Reading the interface between a nanobody and ribosomal protein bS6

The target is small ribosomal subunit protein bS6 from Verrucomicrobiota, possibly a single domain of it: MHTKTYKASFILDTHNYNQPTETIIERLKTVITSIQGEILNVLDMGDKALSRVTKQKFTSGRYVQIDIKGPGSIPQVLKEKLRLDKTINRILIETI

The starting nanobody: EVQLVESGGGLVQAGGSLRLSCVASGISSKLPFAAWYRQPPGNERDWVATIVRKKPYLADSVKGRFTVSRDNAKNTLYLQMNSLEPEDTATYYCWDFGENIWGQGTLVTVSS

Folding the sequences together gives this model.
Amino acid sequence: MHTKTYKASFILDTHNYNQPTETIIERLKTVITSIQGEILNVLDMGDKALSRVTKQKFTSGRYVQIDIKGPGSIPQVLKEKLRLDKTINRILIETI
Amino acid sequence: EVQLVESGGGLVQAGGSLRLSCVASGISSKLPFAAWYRQPPGNERDWVATIVRKKPYLADSVKGRFTVSRDNAKNTLYLQMNSLEPEDTATYYCWDFGENIWGQGTLVTVSS
């Protein structure tokens, strides 16, 4: 079985749904393990504000990175399973 | 398609108890991630409780009075509400994170 290592970066919407970040992170971990991903590391980078000219109501987002070991299907399947999740604003997955 | 139906709401006296149910149906995924929200009259929807796998999370305003649980065999999410206060009056909604689907809500009215 061929596995790869990924760094998955997420920007969480902690404003509109007012769920504790912990519940969102635990949900992310559960989805990742359900598609045969092994959690290697979780880094909660805290809130970051937008510094551009935009006047978005979400002036900050919670940045979380999760290192994942798993099959080559992880980037596609993970994005698909989280596509409709409104608590996740952005997903970027890099092979490392 | 996935559908969520809340039930168990009603009129109850302050100090009383109610148990809400959210039943998921459809051909999509299991009900692994569900949350309870409530919308008081004239106000925005506010988070109440979430269960992830088997670990419950509750909003501070309801901690100690409400509990959340799930019966996977019945594909049902429960919210047990004890020591109800008039401030708990709201329409209660179940939300499925994966499908981004809300139920139609069940009204809870707590009278003094």

The target site combines helical residues E22, T23, E26, R27, T30, V31 and K81 with loop residues Y17 to P20 and L84 to T87. The nanobody meets it with all three CDRs and framework residues Y37, D46 and W47. Numbering runs sequentially along each chain, without an antibody scheme. All structures and outcomes here are computed, and no experiment backs them.

Q: With the starting design as the running best, what does F33→H in CDR1 do?

A: The mutant is a poorer predicted binder. F33 lies against target R27, T30 and V31, whereas the histidine version cannot be placed reliably. A smaller, more polar ring probably suits the nonpolar parts of those side chains less well.

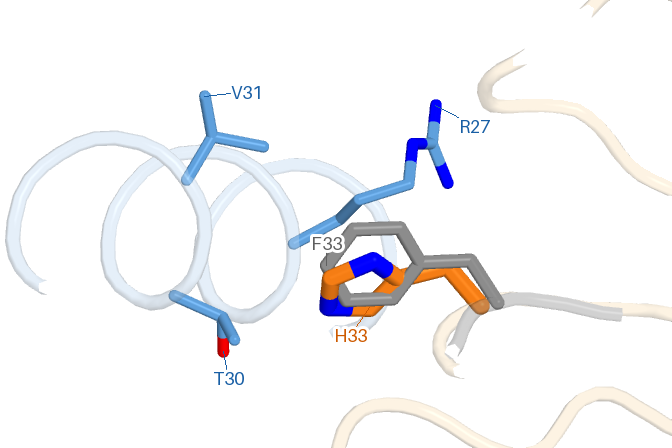
F33→H overlaid on the earlier pose near target R27, T30 and V31, with the old side chain gray, the new one orange and target residues blue. Dashes in these pictures mark polar contacts in a single prediction; the text follows the consensus of the predictions, so the two can differ.

Q: How does T50→E in CDR2 fare?

A: It comes out far behind in the prediction. The compact threonine rests against target T23, and glutamate leaves the binding mode uncertain. A longer, charged side chain may be hard to accommodate there.

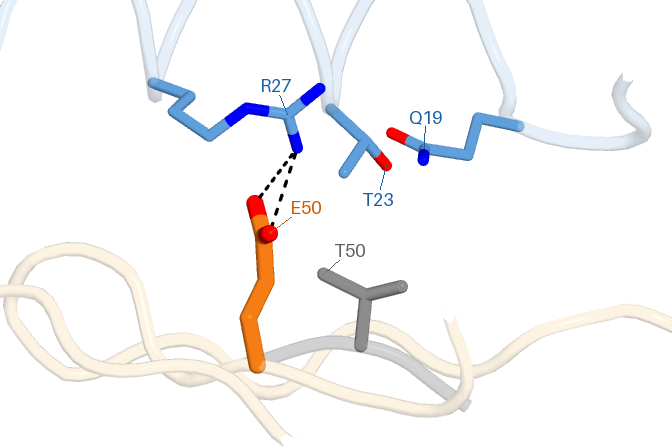
T50→E with target Q19, T23 and R27.

Q: What follows from V52→L in CDR2?

A: The modelled interaction gets weaker. Valine contacts target E26, but no dependable arrangement emerges with leucine. Both are hydrophobic, so size or branching is the likely issue.

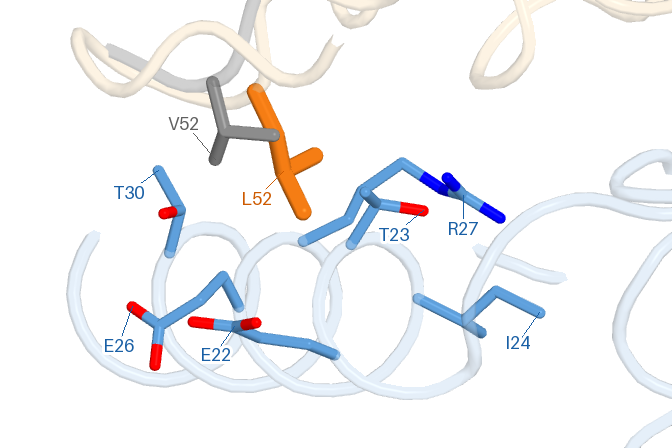
V52→L overlaid on the earlier pose near target T23, E26, R27 and T30.

Q: What is the effect of F33→R in CDR1?

A: It is predicted to destabilize the complex severely. The phenyl ring covers target R27, T30 and V31, while the arginine mutant has no trustworthy placement. Bringing a positive charge to a nonpolar contact beside target R27 is plausibly costly.

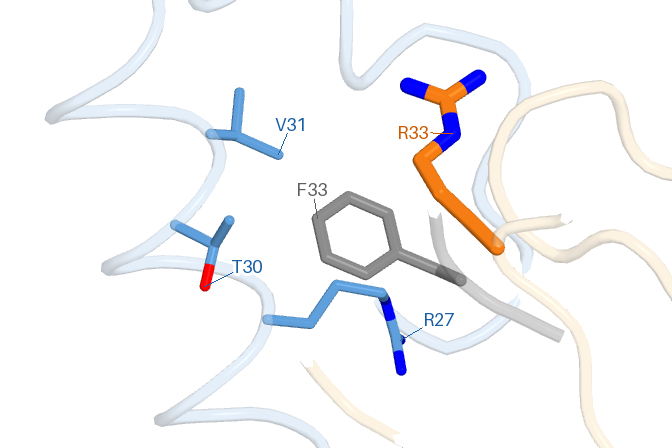
F33→R overlaid on the earlier pose near target R27, T30 and V31.

Q: How does R53→H in CDR2 compare?

A: It comes out behind in the prediction. Arginine leans on target T30, and with histidine the docking becomes doubtful. That contact alone does not explain the result.

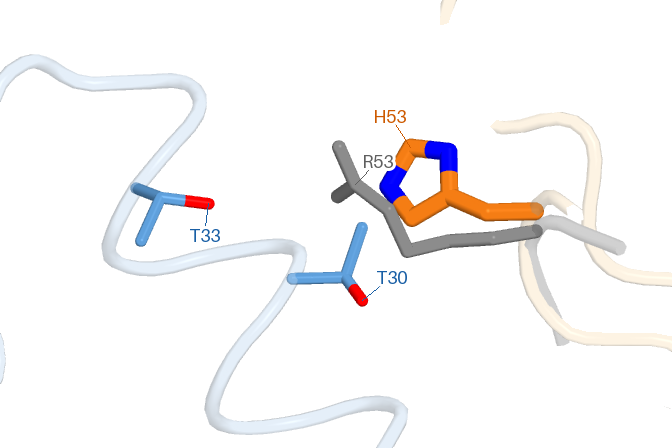
R53→H with target T30 and T33.

Q: What happens with N100→F in CDR3?

A: The change is predicted to be deleterious. Asparagine sits against target L84 and K86, and the mutant's position is unresolved. Although a nearby leucine might seem to invite a hydrophobic partner, the ring may be too bulky for this loop.

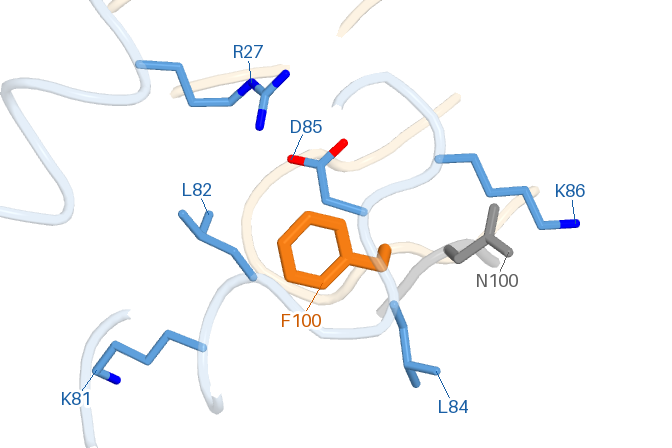
N100→F with target K81, L84, D85 and K86.

Q: What does F97→L in CDR3 do?

A: The modelled interaction gets much stronger, and this mutant becomes the running best. Leucine keeps phenylalanine's contacts with target Q19 and R27. Elsewhere, binder W95 gains target K86 while binder W47 loses Q19. The smaller side chain may let the surfaces settle together better, though these modest shifts do not account for so large a gain.

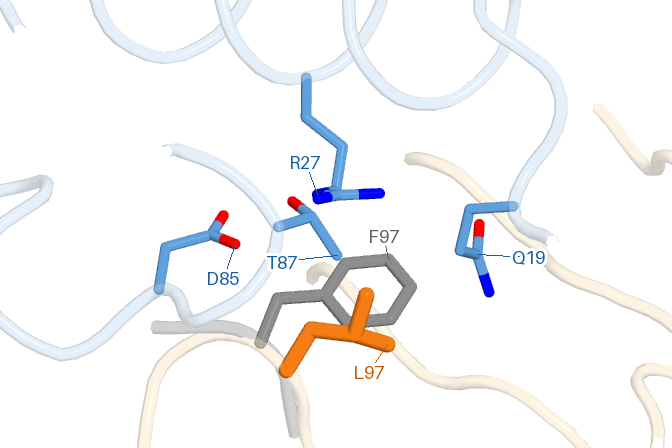
F97→L with target Q19, R27, D85 and T87.

Q: With L97 in place, how does V52→G in CDR2 fare?

A: It is a far poorer predicted binder. Valine now meets both E26 and R27 of the target, and removing its side chain leaves no convincing complex. Together with the leucine result, this suggests a space that needs filling by something close to valine in size.

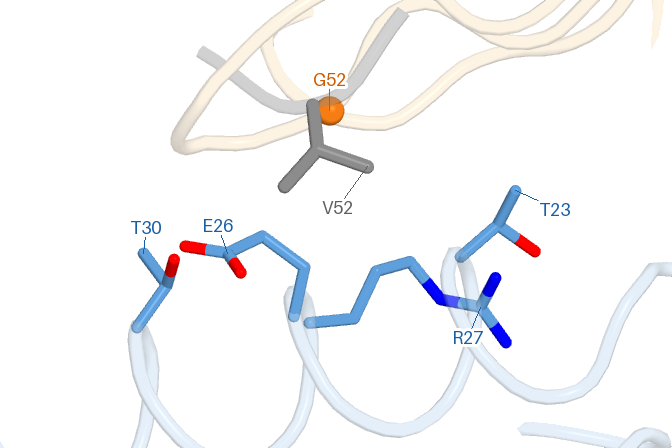
V52→G overlaid on the earlier pose near target E26 and R27.

Q: What is the effect of G98→A in CDR3?

A: It is predicted to be about neutral and is not kept. Glycine and alanine both just graze target L84. Binder W47 regains target Q19, while binder T50 loses its contact with T23 and the hydrogen bond to Q19 that it makes in the running best. The added methyl seems to be merely tolerated.

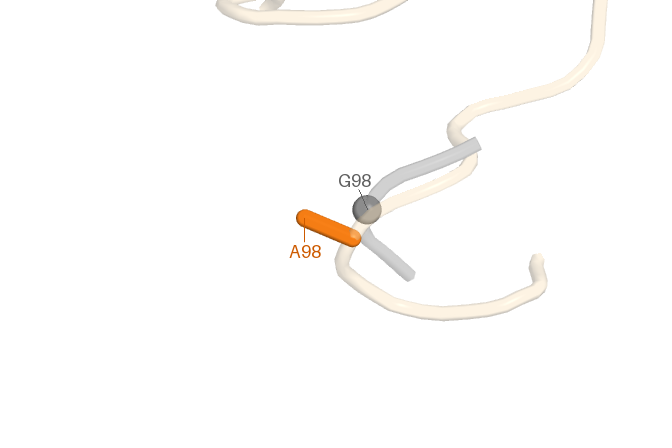
G98→A, with no target residue close enough to be drawn.

Q: How does Y57→F in CDR2 compare?

A: It comes out roughly level in the prediction, so tyrosine stays. The ring keeps target E22 and T23 and adds E26, which binder K55 also now contacts. The hydroxyl appears dispensable, and the extra contacts bring no clear predicted benefit.

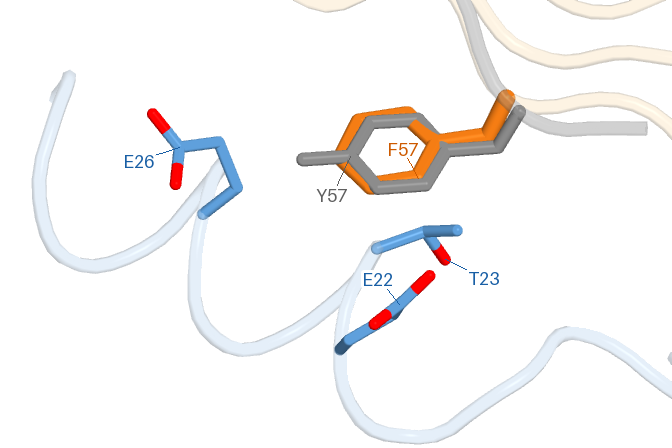
Y57→F with target E22, T23 and E26.

Q: What follows from T50→Y in CDR2?

A: The change is predicted to be strongly deleterious. Threonine hydrogen-bonds to target Q19 and touches T23, whereas the tyrosine mutant cannot be docked with any certainty. Tyrosine also has a hydroxyl, so, as with glutamate, limited room is a reasonable explanation.

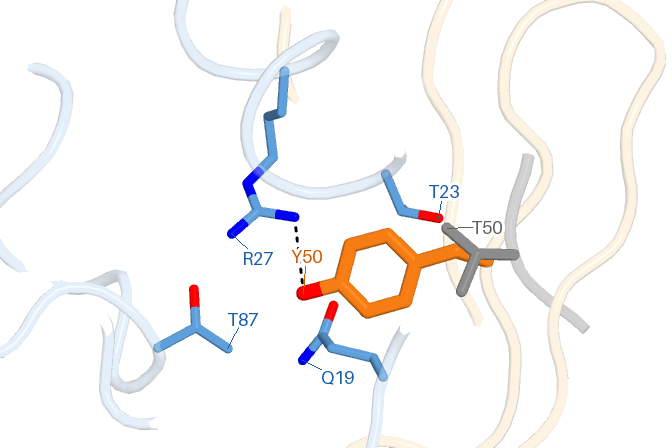
T50→Y with target Q19, T23, R27 and T87.

Q: What does R53→H in CDR2 do alongside L97?

A: The modelled interaction again gets weaker. Arginine contacts target T30, but histidine makes no lasting contact with the target. The repeat suggests that histidine is a poor match here, without establishing why.

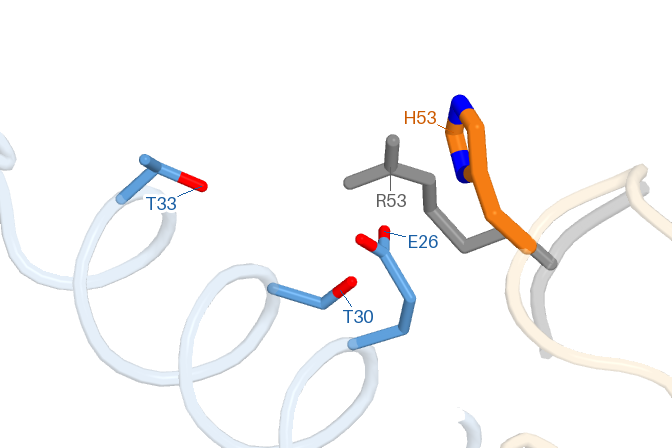
R53→H with target E26, T30 and T33.

Q: What happens with G98→T in CDR3?

A: It is predicted to stabilize the complex and joins L97 in the running best. Threonine brushes target K81 as well as the L84 that glycine grazed. Binder R53 gains a hydrogen bond to target T33, and binder W47 regains Q19, while binder T50 loses Q19 and T23. Alanine produced the same W47 and T50 shifts without benefit, so threonine's greater reach or an effect on loop shape is the likelier cause.

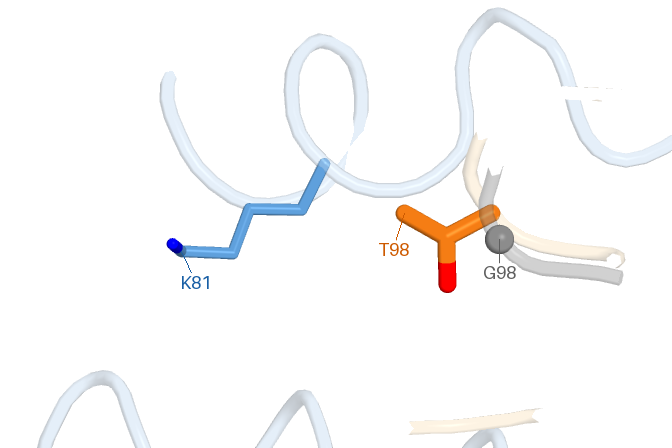
G98→T with target K81.

Q: With L97 and T98 in place, how does F33→Y in CDR1 fare?

A: It comes out far behind in the prediction. Phenylalanine still covers target R27, T30 and V31, yet one added hydroxyl leaves the complex without a reliable geometry. All three replacements add polarity, which suggests that this patch prefers a wholly nonpolar ring.

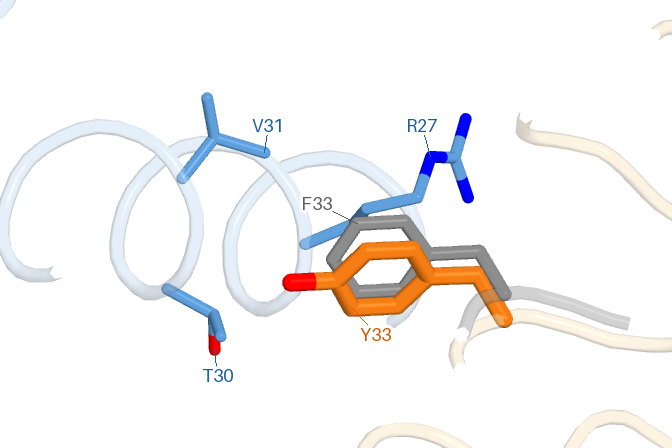
F33→Y with target R27, T30 and V31.

Q: What does Y57→F in CDR2 do now that T98 is present?

A: It is again predicted to be essentially neutral and is set aside. The ring adds target E26 to E22 and T23. Binder T50 recovers its hydrogen bond to target Q19, while binder R53 loses its bond to T33. Either aromatic side chain seems to serve.

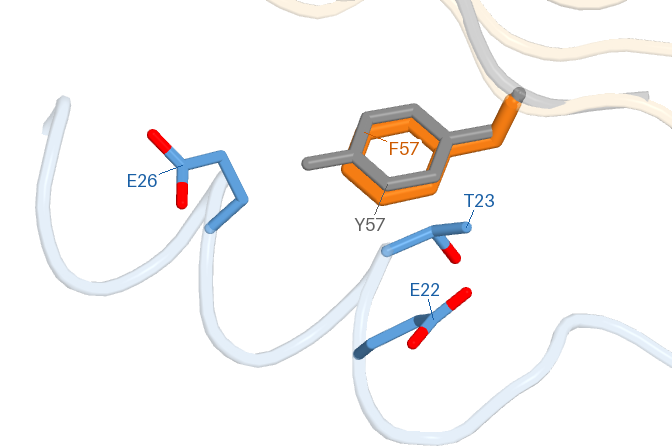
Y57→F with target E22, T23 and E26.

Q: What is the effect of Y57→R in CDR2?

A: The modelled interaction gets much weaker. Tyrosine lies along target E22 and T23, and no credible placement is found with arginine. The nearby glutamates might seem to invite a positive charge, but since phenylalanine is tolerated, the flat ring is probably what matters.

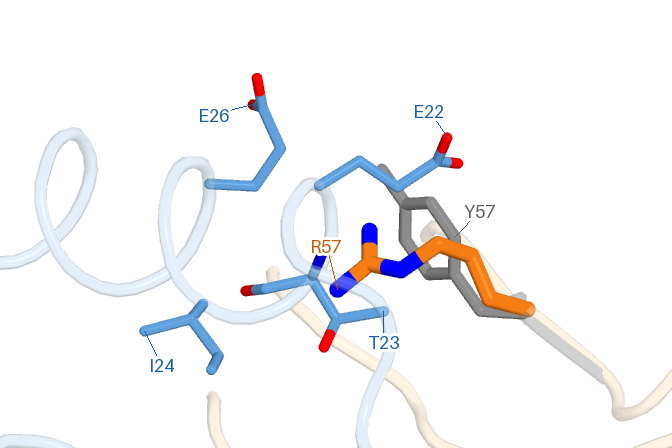
Y57→R overlaid on the earlier pose near target E22, T23 and E26.

Q: How does R53→T in CDR2 compare?

A: It is a better predicted binder and becomes the running best. Arginine lies against target T30 and hydrogen-bonds to T30 and T33, while threonine only skims T30. Meanwhile binder T50 recovers its hydrogen bond to target Q19 and its contact with T23. A small, branched residue may let CDR2 seat better. Shedding arginine is evidently not enough, given the histidine results.

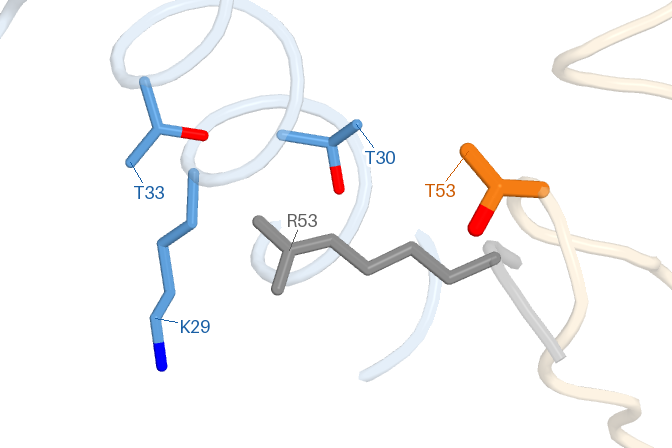
R53→T with target K29, T30 and T33.

The best design overall carries R53→T + F97→L + G98→T and comes out far ahead of the start in the prediction, with a confidently modelled interface: EVQLVESGGGLVQAGGSLRLSCVASGISSKLPFAAWYRQPPGNERDWVATIVTKKPYLADSVKGRFTVSRDNAKNTLYLQMNSLEPEDTATYYCWDLTENIWGQGTLVTVSS

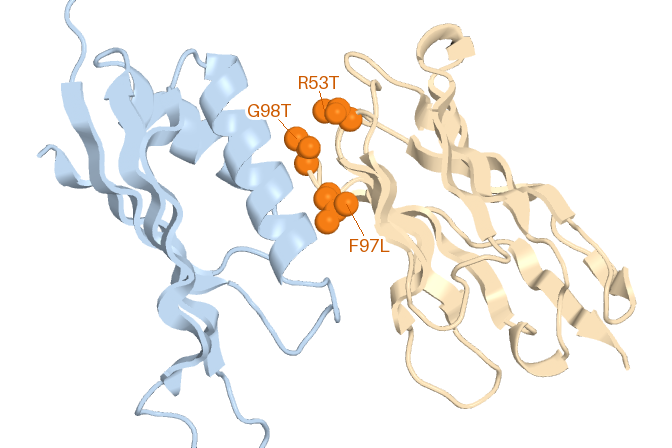
The whole final complex, with the target pale blue, the binder pale orange and the side chains that differ from the start as orange spheres.

For this target, the predictions favor a nonpolar ring at binder position 33, over target R27, T30 and V31, and an aromatic at 57, along E22, T23 and E26. They favor compact binder residues on the same stretch: T50 by target Q19 and T23, and V52 against E26 and R27. Binder N100 is preferred to phenylalanine beside target L84 and K86.

The modelled interface also rests on binder positions that were never varied. Y37 hydrogen-bonds to target Q19 and the Y17 backbone, D46 hydrogen-bonds to N18, W47 contacts N18 and P20, and W95 meets Y17, K86 and T87.

The predicted gains come from leucine at binder position 97 and threonines at 53 and 98, none of which makes extensive new contacts. The predictions argue against polarity at 33, long or bulky side chains at 50, leucine or glycine at 52, histidine at 53 and arginine at 57.